# Editing a minibinder against a zinc/iron-chelating domain-containing protein

The target, a zinc/iron-chelating domain-containing protein: MNLESELQKAQNLYKENKKLIEKLKRWKRKDLDALFVEVHEAVFADLDCRECGNCCKSLGPKVNNRDIERIGKYINMRAGKVRNNYLDVDEDNDFVFQSMPCPFLKEDNFCSIYEARPRACKEYPHTDYPNMQKKLNLTLKNSLICPAVYRMLNKIRPKVMD

The starting minibinder, 93 residues long: DDDDDDILAYFLLAYFLEFVADALSKGEFDPEEAKIVTRASRLLFRLLNSKKKRKKRLKRLKKLAAEIEKERRLSRAFRRFRQIVRSMILLLE

A model of the two together, with the target as the first chain:
């Protein structure tokens, strides 16, 4: 594996997407928000957990107390038992899943608790929110680690860059 | 903005997360190695995506790195992981 070559590829993608993001910052709010809603819906219409599975395989969300209660109701388990069976406390005193890949990620890359998933999983990647102007820098960062966001920027590029 | 100042570290994080995801899915880490790798992944992600508790988290990352250096594990994947952690610490200091 050639780390220098892989870093150069990532760096080149970032430069192109940064140029795209800088152009998007100049768009009117209504036009920008409409563009992102359109592209978000197009990407997520065909997206399945298999393509989003990298986050579930290597990154874990923070899990708050309301998440624990919701998961418990969904799988018919007391909140204390959910904590003991599935969660650890990390170095920041946040609840996280005991292991990765996520214990609720099935072999087919579907989440077995999708309807009850932690808020952090539900809100990510924040690409269909009102006022995308405030989210553009975060979207640029997320394009480096989220295939869905990367695909969104690729769909946006020909509509903006010409 | 200010976030672009950490660009090289963030690129290495993206590479790191993809490497870890692939190696975990292929079972290239034994269970103890997988725990260490998961802890490192969470610390690195939090360090680069939040300025909150930065000094404390960096101290914890360095402590974890010292534990990694003591490991006698010889898997190819774990040695590669160790090299990436070394590089990340240099970039974050």
């Amino acid at each position: 594996m050639n780390l220098e070559s892989e870093l150069q590829k990532a760096q080149n993608l970032y430069k192109e997407n940064k140029k795209l993001i800088e152009k998007l910052k100049r768009w009117k709010r209504k036009d920008l928000d409409a563009l992102f809603v359109e592209v978000h819906e197009a990407v997520f219409a065909d997206l399945d957990c298999r393509e989003c599975g990298n986050c579930c395989k290597s990154l874990g969300p923070k899990v708050n107390n309301r998440d624990i209660e919701r998961i418990g109701k969904y799988i018919n388990m007391r909140a204390g038992k959910v904590r003991n069976n599935y969660l650890d406390v990390d170095e920041d005193n946040d609840f996280v899943f005991q292991s990765m890949p996520c214990p609720f990620l099935k072999e087919d890359n579907f989440c077995s608790i999708y309807e009850a998933r932690p808020r952090a999983c539900k809100e990510y990647p924040h690409t269909d929110y009102p006022n995308m102007q405030k989210k553009l820098n975060l979207t640029l960062k997320n394009s480096l680690i989220c295939p869905a966001v990367y695909r969104m920027l690729n769909k946006i590029r020909p509509k903006v860059m010409d | 903005d200010d976030d672009d100042d950490d660009i090289l570290a963030y690129f290495l994080l993206a590479y790191f997360l993809e490497f870890v995801a692939d190696a975990l899915s292929k079972g290239e880490f034994d269970p103890e190695e997988a725990k260490i790798v998961t802890r490192a992944s969470r610390l690195l992600f939090r360090l680069l995506n939040s300025k909150k508790k930065r000094k404390k988290r960096l101290k914890r990352l360095k402590k974890l790195a010292a534990e990694i250096e003591k490991e006698r594990r010889l898997s190819r994947a774990f040695r590669r992981f160790r090299q990436i952690v070394r590089s990340m610490i240099l970039l974050l200091e």

Binder helix 1 lies across a largely nonpolar stretch of the target that includes L3, Y14, L59, L144 and I145. The binder's acidic N-terminus sits beside target K18 and K141, while arginines on helices 2 and 3 face an acidic target patch made of D90, E91, D92 and D94. All structures and outcomes here are computed predictions, and none has been checked by experiment.

Each round edits the parent sequence, meaning the best design so far, and is compared with it.

## Round 1: V20T

Binder V20, in helix 1, rests against target S58. With threonine there, predicted binding is about the same, so the parent sequence stays. T20 only grazes S58, which suggests that close packing at this spot contributes little.

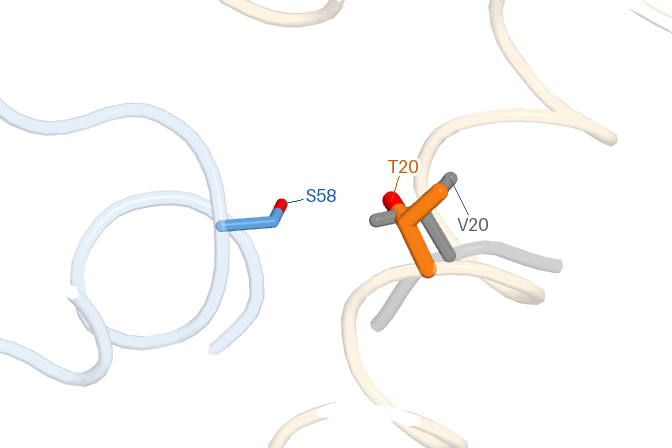
V20T beside target S58, with the old side chain in gray, the new one in orange and target residues in blue. Here and below, any dashes link polar atoms that lie close in one sampled model; the text goes by what most predictions agree on, which may be fewer bonds.

## Round 2: D3E

In the binder's N-terminal loop, D3 lies against target K141 and forms a salt bridge with it. Lengthening it to glutamate leaves predicted binding essentially unchanged, and the edit is not kept.

E3 pairs with target K18 instead. Binder L13 also picks up target I145, while binder A14 loses target L144. These exchanges may simply cancel out.

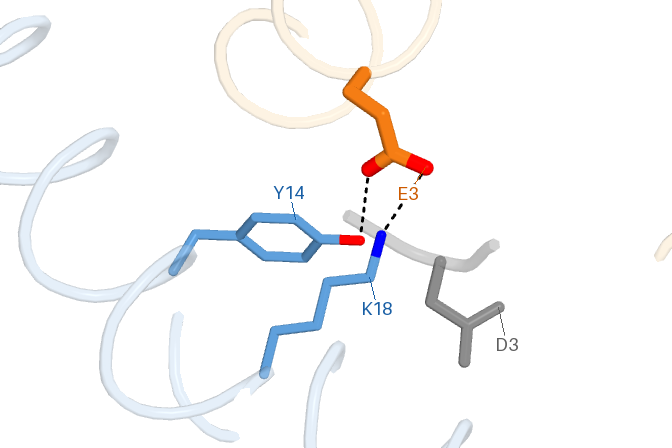
D3E with target Y14 and K18, the old binder laid onto the new pose.

## Round 3: Y10H

Y10, in binder helix 1, packs against target K141. The histidine variant is predicted to bind more weakly and is dropped. It has no reliable pose to inspect, but tyrosine's larger ring may cover the hydrocarbon part of the lysine better.

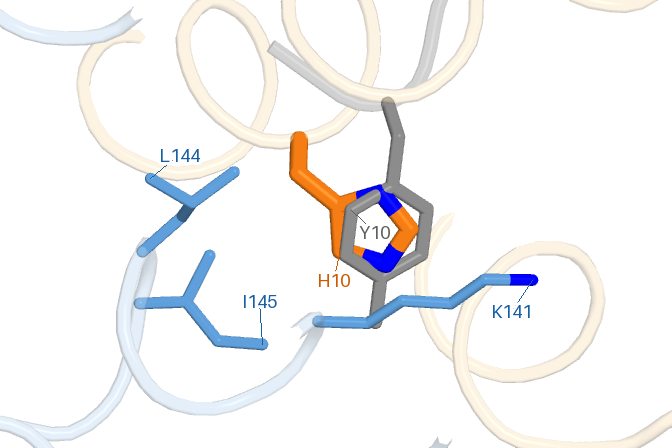
Y10H with target K141, L144 and I145.

## Round 4: I7V

This edit trims one carbon from I7, a helix 1 residue touching target Y14. Predicted binding hardly moves, and isoleucine stays. The variant's placement is uncertain, so I can't say whether valine preserves the contact.

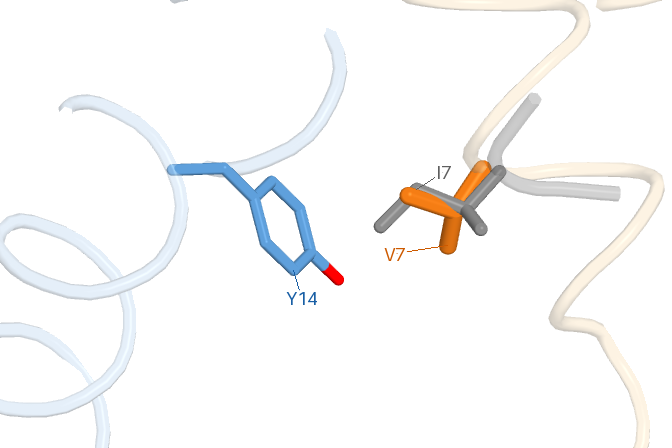
I7V next to target Y14.

## Round 5: Y10E+K53N

Binder Y10 leans on target K141, while K53, in a binder loop, just brushes target D92. Together the edits give a design predicted to bind more weakly, and neither is kept.

There is no dependable pose, and the two effects can't be separated. Losing the tyrosine is a plausible cause given round 3, even though glutamate could in principle pair with a lysine.

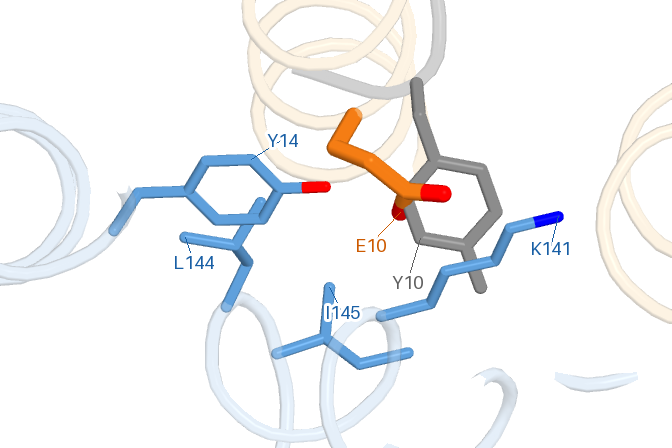
The Y10E edit with target Y14, K141, L144 and I145.

## Round 6: F11E

F11 on binder helix 1 nestles among target A10, Q11, Y14 and L144. With glutamate in its place, the binder is expected to bind more weakly, so phenylalanine remains. The new contacts are unresolved, but the likely problem is that a charge, which prefers water, replaces a ring in mostly nonpolar surroundings.

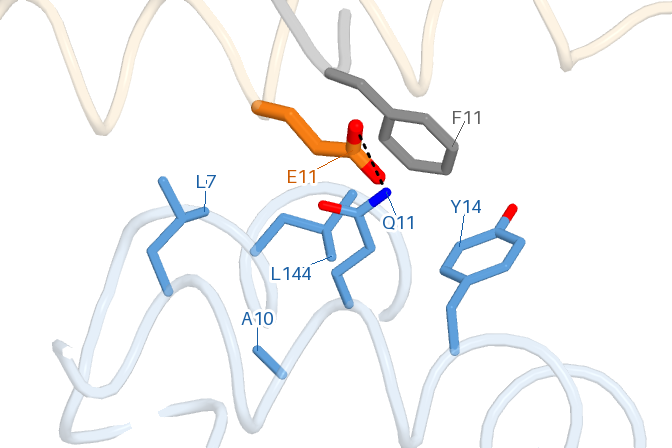
F11E among target L7, A10, Q11, Y14 and L144.

## Round 7: L17D

Farther along helix 1, binder L17 touches target L59 and I145. Aspartate here is predicted to make the design bind more weakly and is discarded. No trustworthy pose emerges. My inference is that a short, negatively charged side chain is costly so close to two aliphatic target residues.

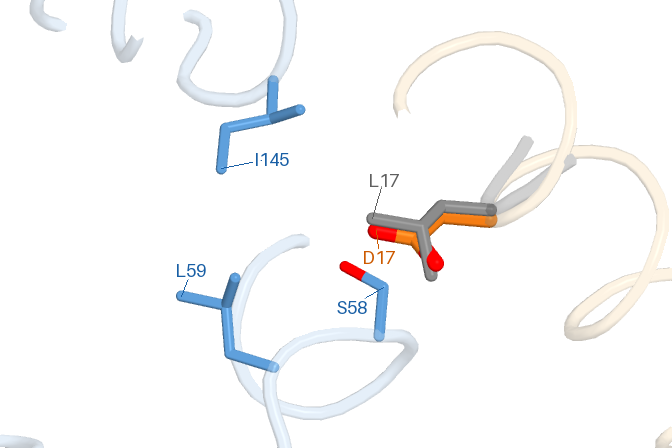
L17D with target S58, L59 and I145.

## Round 8: R42V

R42, in binder helix 2, lies against target V96. The prediction is that the valine variant binds more weakly, so arginine stays.

The variant can't be placed with confidence. Valine may be too short to reach target V96, and it also removes a positive charge near the target's acidic patch.

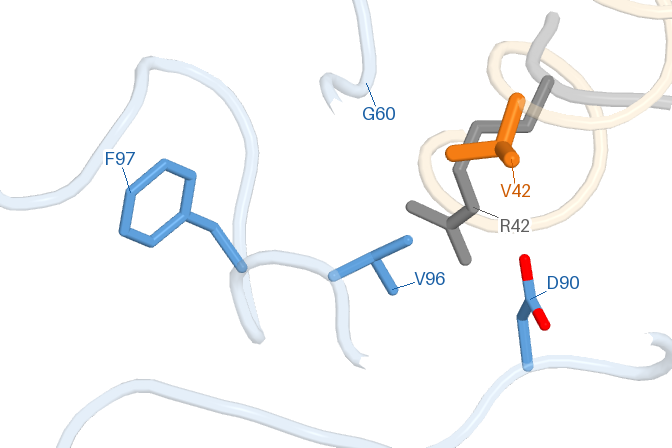
R42V with target G60, D90, V96 and F97.

## Round 9: R80E

Binder R80, in helix 4, makes only glancing contact with target L3. Reversing its charge has no appreciable effect on predicted binding, and the parent sequence stands.

E80 has no persistent target contact, and binder A14 loses its contact with target L144. Position 80 is probably too peripheral for its charge to matter much.

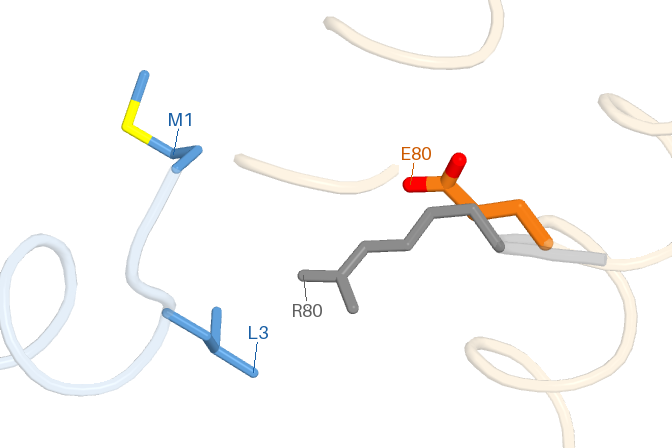
R80E near target M1 and L3.

## Round 10: D1T

The binder's first residue, D1, has no lasting contact with the target. The threonine variant is predicted to bind about as tightly as the parent sequence and is not adopted. Its pose is uncertain, though a neutral result fits a loose chain end.

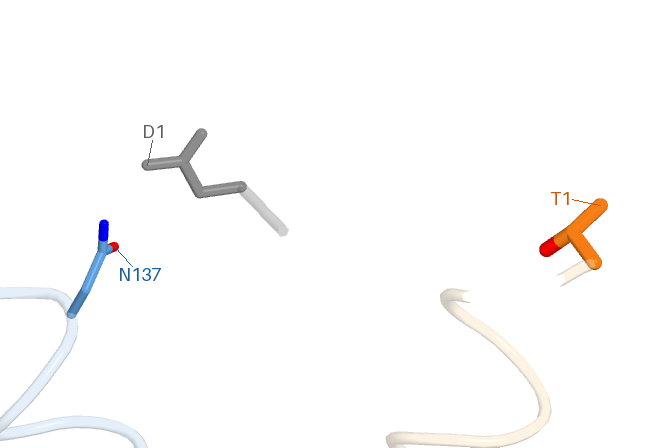
D1T near target N137, the variant laid onto the earlier design's pose.

## Round 11: R60K

From binder helix 3, R60 packs against target E91, hydrogen bonds to its backbone and forms a salt bridge with target D92. Lysine makes little difference to predicted binding, so R60 remains.

K60 keeps both interactions with E91 but loses the salt bridge. That bridge may be dispensable because binder R46 and R57 also pair with D92.

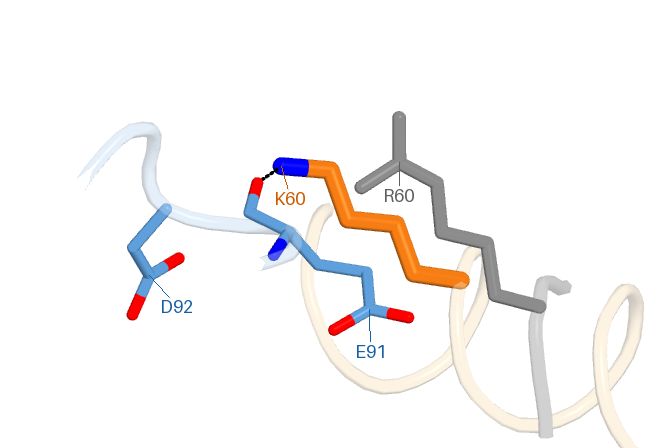
R60K facing target E91 and D92.

## Round 12: D3L

Here leucine replaces binder D3, removing the charge that pairs with target K141. Predicted binding comes out level with the parent sequence, which is retained.

The leucine settles against target Q11, and binder N49 gains a hydrogen bond to target N142. Taken with D3E, this suggests that the salt bridge from position 3 to K141 is replaceable.

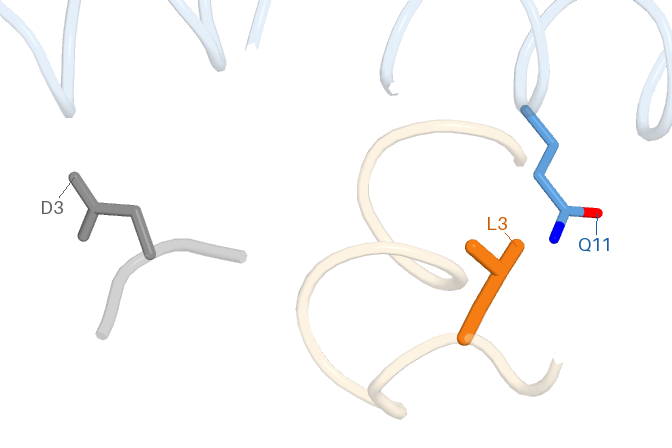
D3L with target Q11, the old binder laid onto the new pose.

## Round 13: N49Q

In the parent sequence, N49 on helix 2 makes no consistent contact with the target. Glutamine keeps its amide and adds one methylene. This variant is predicted to bind far more tightly and becomes the parent sequence.

Q49 hydrogen bonds to target N142, probably helped by its longer reach. Helix 1 contacts shift too. Binder D6 gains a salt bridge with target K141, and binder I7 and Y10 gain packing against target L144 and I145, respectively. Meanwhile binder A14 loses target L144, and binder Y15 loses target L3.

A hydrogen bond to N142 also appears in round 12 without a net benefit, so the gain may reflect this broader reseating as well as the bond itself.

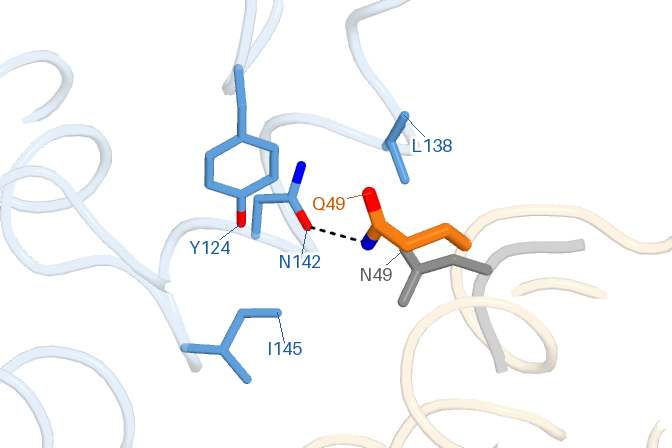
N49Q with target Y124, L138, N142 and I145.

## Round 14: E18I

Binder E18, in helix 1, packs against target E4 and hydrogen bonds to its backbone, which puts two negative charges close together. With isoleucine, the design is predicted to bind more tightly, and E18I joins N49Q in the parent sequence.

I18 contacts target L3, E4 and L7. Relieving the repulsion and adding nonpolar contact with two leucines likely outweighs the lost hydrogen bond.

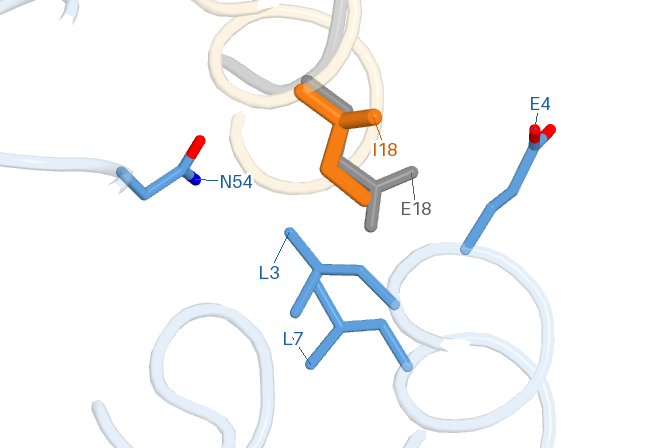
E18I with target L3, E4, L7 and N54.

## Round 15: L17Q+D22R

Both edits are in binder helix 1, where L17 now touches target L59 and D22 has no regular target partner. The double variant is predicted to bind more tightly, so both edits are carried forward.

Q17 lies against target S58, and R22 forms a salt bridge with target E4. Binder D4 gains a hydrogen bond to target Y14, binder F11 packs against that same tyrosine, and binder S41 meets target M100. Binder D3 loses its salt bridge to target K141, and binder V20 and L24 leave target S58.

Turning an acid into a base near E4 is an appealing explanation, but neither edit is tested alone. Compared with round 7, the result hints that position 17 accepts a neutral amide more readily than a short acid, although the surrounding sequence differs.

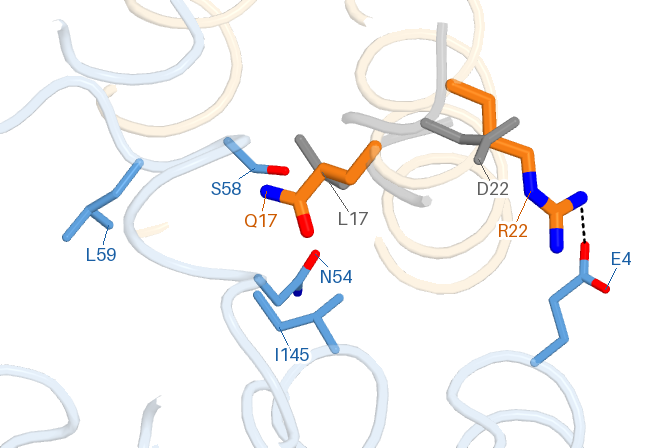
L17Q+D22R with target E4, N54, S58, L59 and I145.

## Round 16: V37I

V37, in binder helix 2, has no stable target contact, and isoleucine enlarges it by one carbon. The variant is predicted to bind more weakly, so valine stays.

I37 doesn't engage the target either. Elsewhere, binder D3 loses a backbone hydrogen bond with target K141, and binder D4 and F11 lose their contacts with target Y14. The extra bulk might shift the binder's helices, but local contacts don't explain the result.

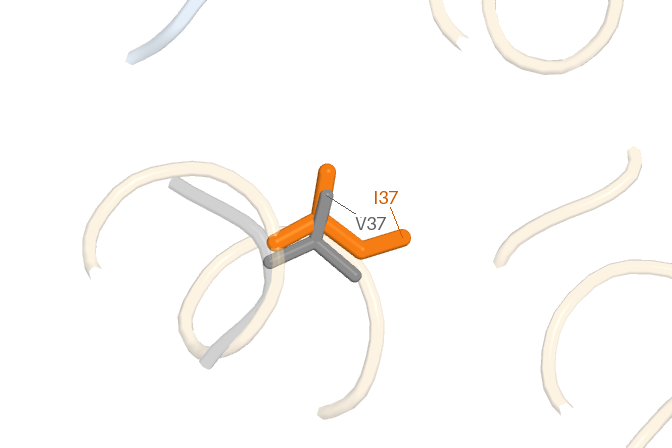
V37I, with no target residue close enough to be drawn.

## The design with E18I+L17Q+D22R+N49Q

The best design overall comes from round 15 and is predicted to bind far more tightly than the start, with a confidently modelled interface.

Its sequence: DDDDDDILAYFLLAYFQIFVARALSKGEFDPEEAKIVTRASRLLFRLLQSKKKRKKRLKRLKKLAAEIEKERRLSRAFRRFRQIVRSMILLLE

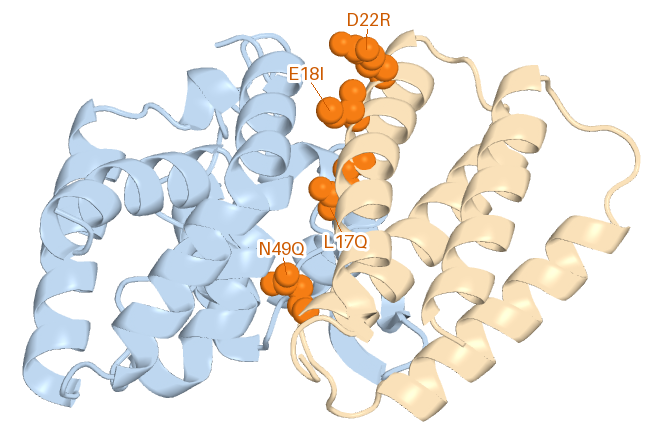
The whole final complex, with the target in pale blue, the binder in pale orange and side chains that differ from the start as orange spheres.

## What this target wants from a binder

The predictions favor a helix 1 with large aromatic side chains at binder positions 10 and 11: tyrosine against target K141 and I145, and phenylalanine against target Q11, Y14 and L144. At binder position 18 they favor a nonpolar residue that meets target L3 and L7. Binder Q17 and R22 are supported as a pair, with the arginine complementing target E4.

On helix 2, the largest predicted gain comes from glutamine at position 49, whose amide reaches target N142. Arginine is preferred to valine at binder position 42, where it ends up packing against target G60 and V96 and pairing with D90. Binder R39, R46, R57 and R60 also engage the acidic patch, and binder F45 covers target L59, Y124 and I145. Of those five, only position 60 is tested, and lysine serves about equally well.

The predictions argue against acids at binder positions 11, 17 and 18, against trading Y10 for histidine, and against enlarging V37 to isoleucine. The edits tried at binder positions 1, 3, 7, 20 and 80 make little difference to predicted binding.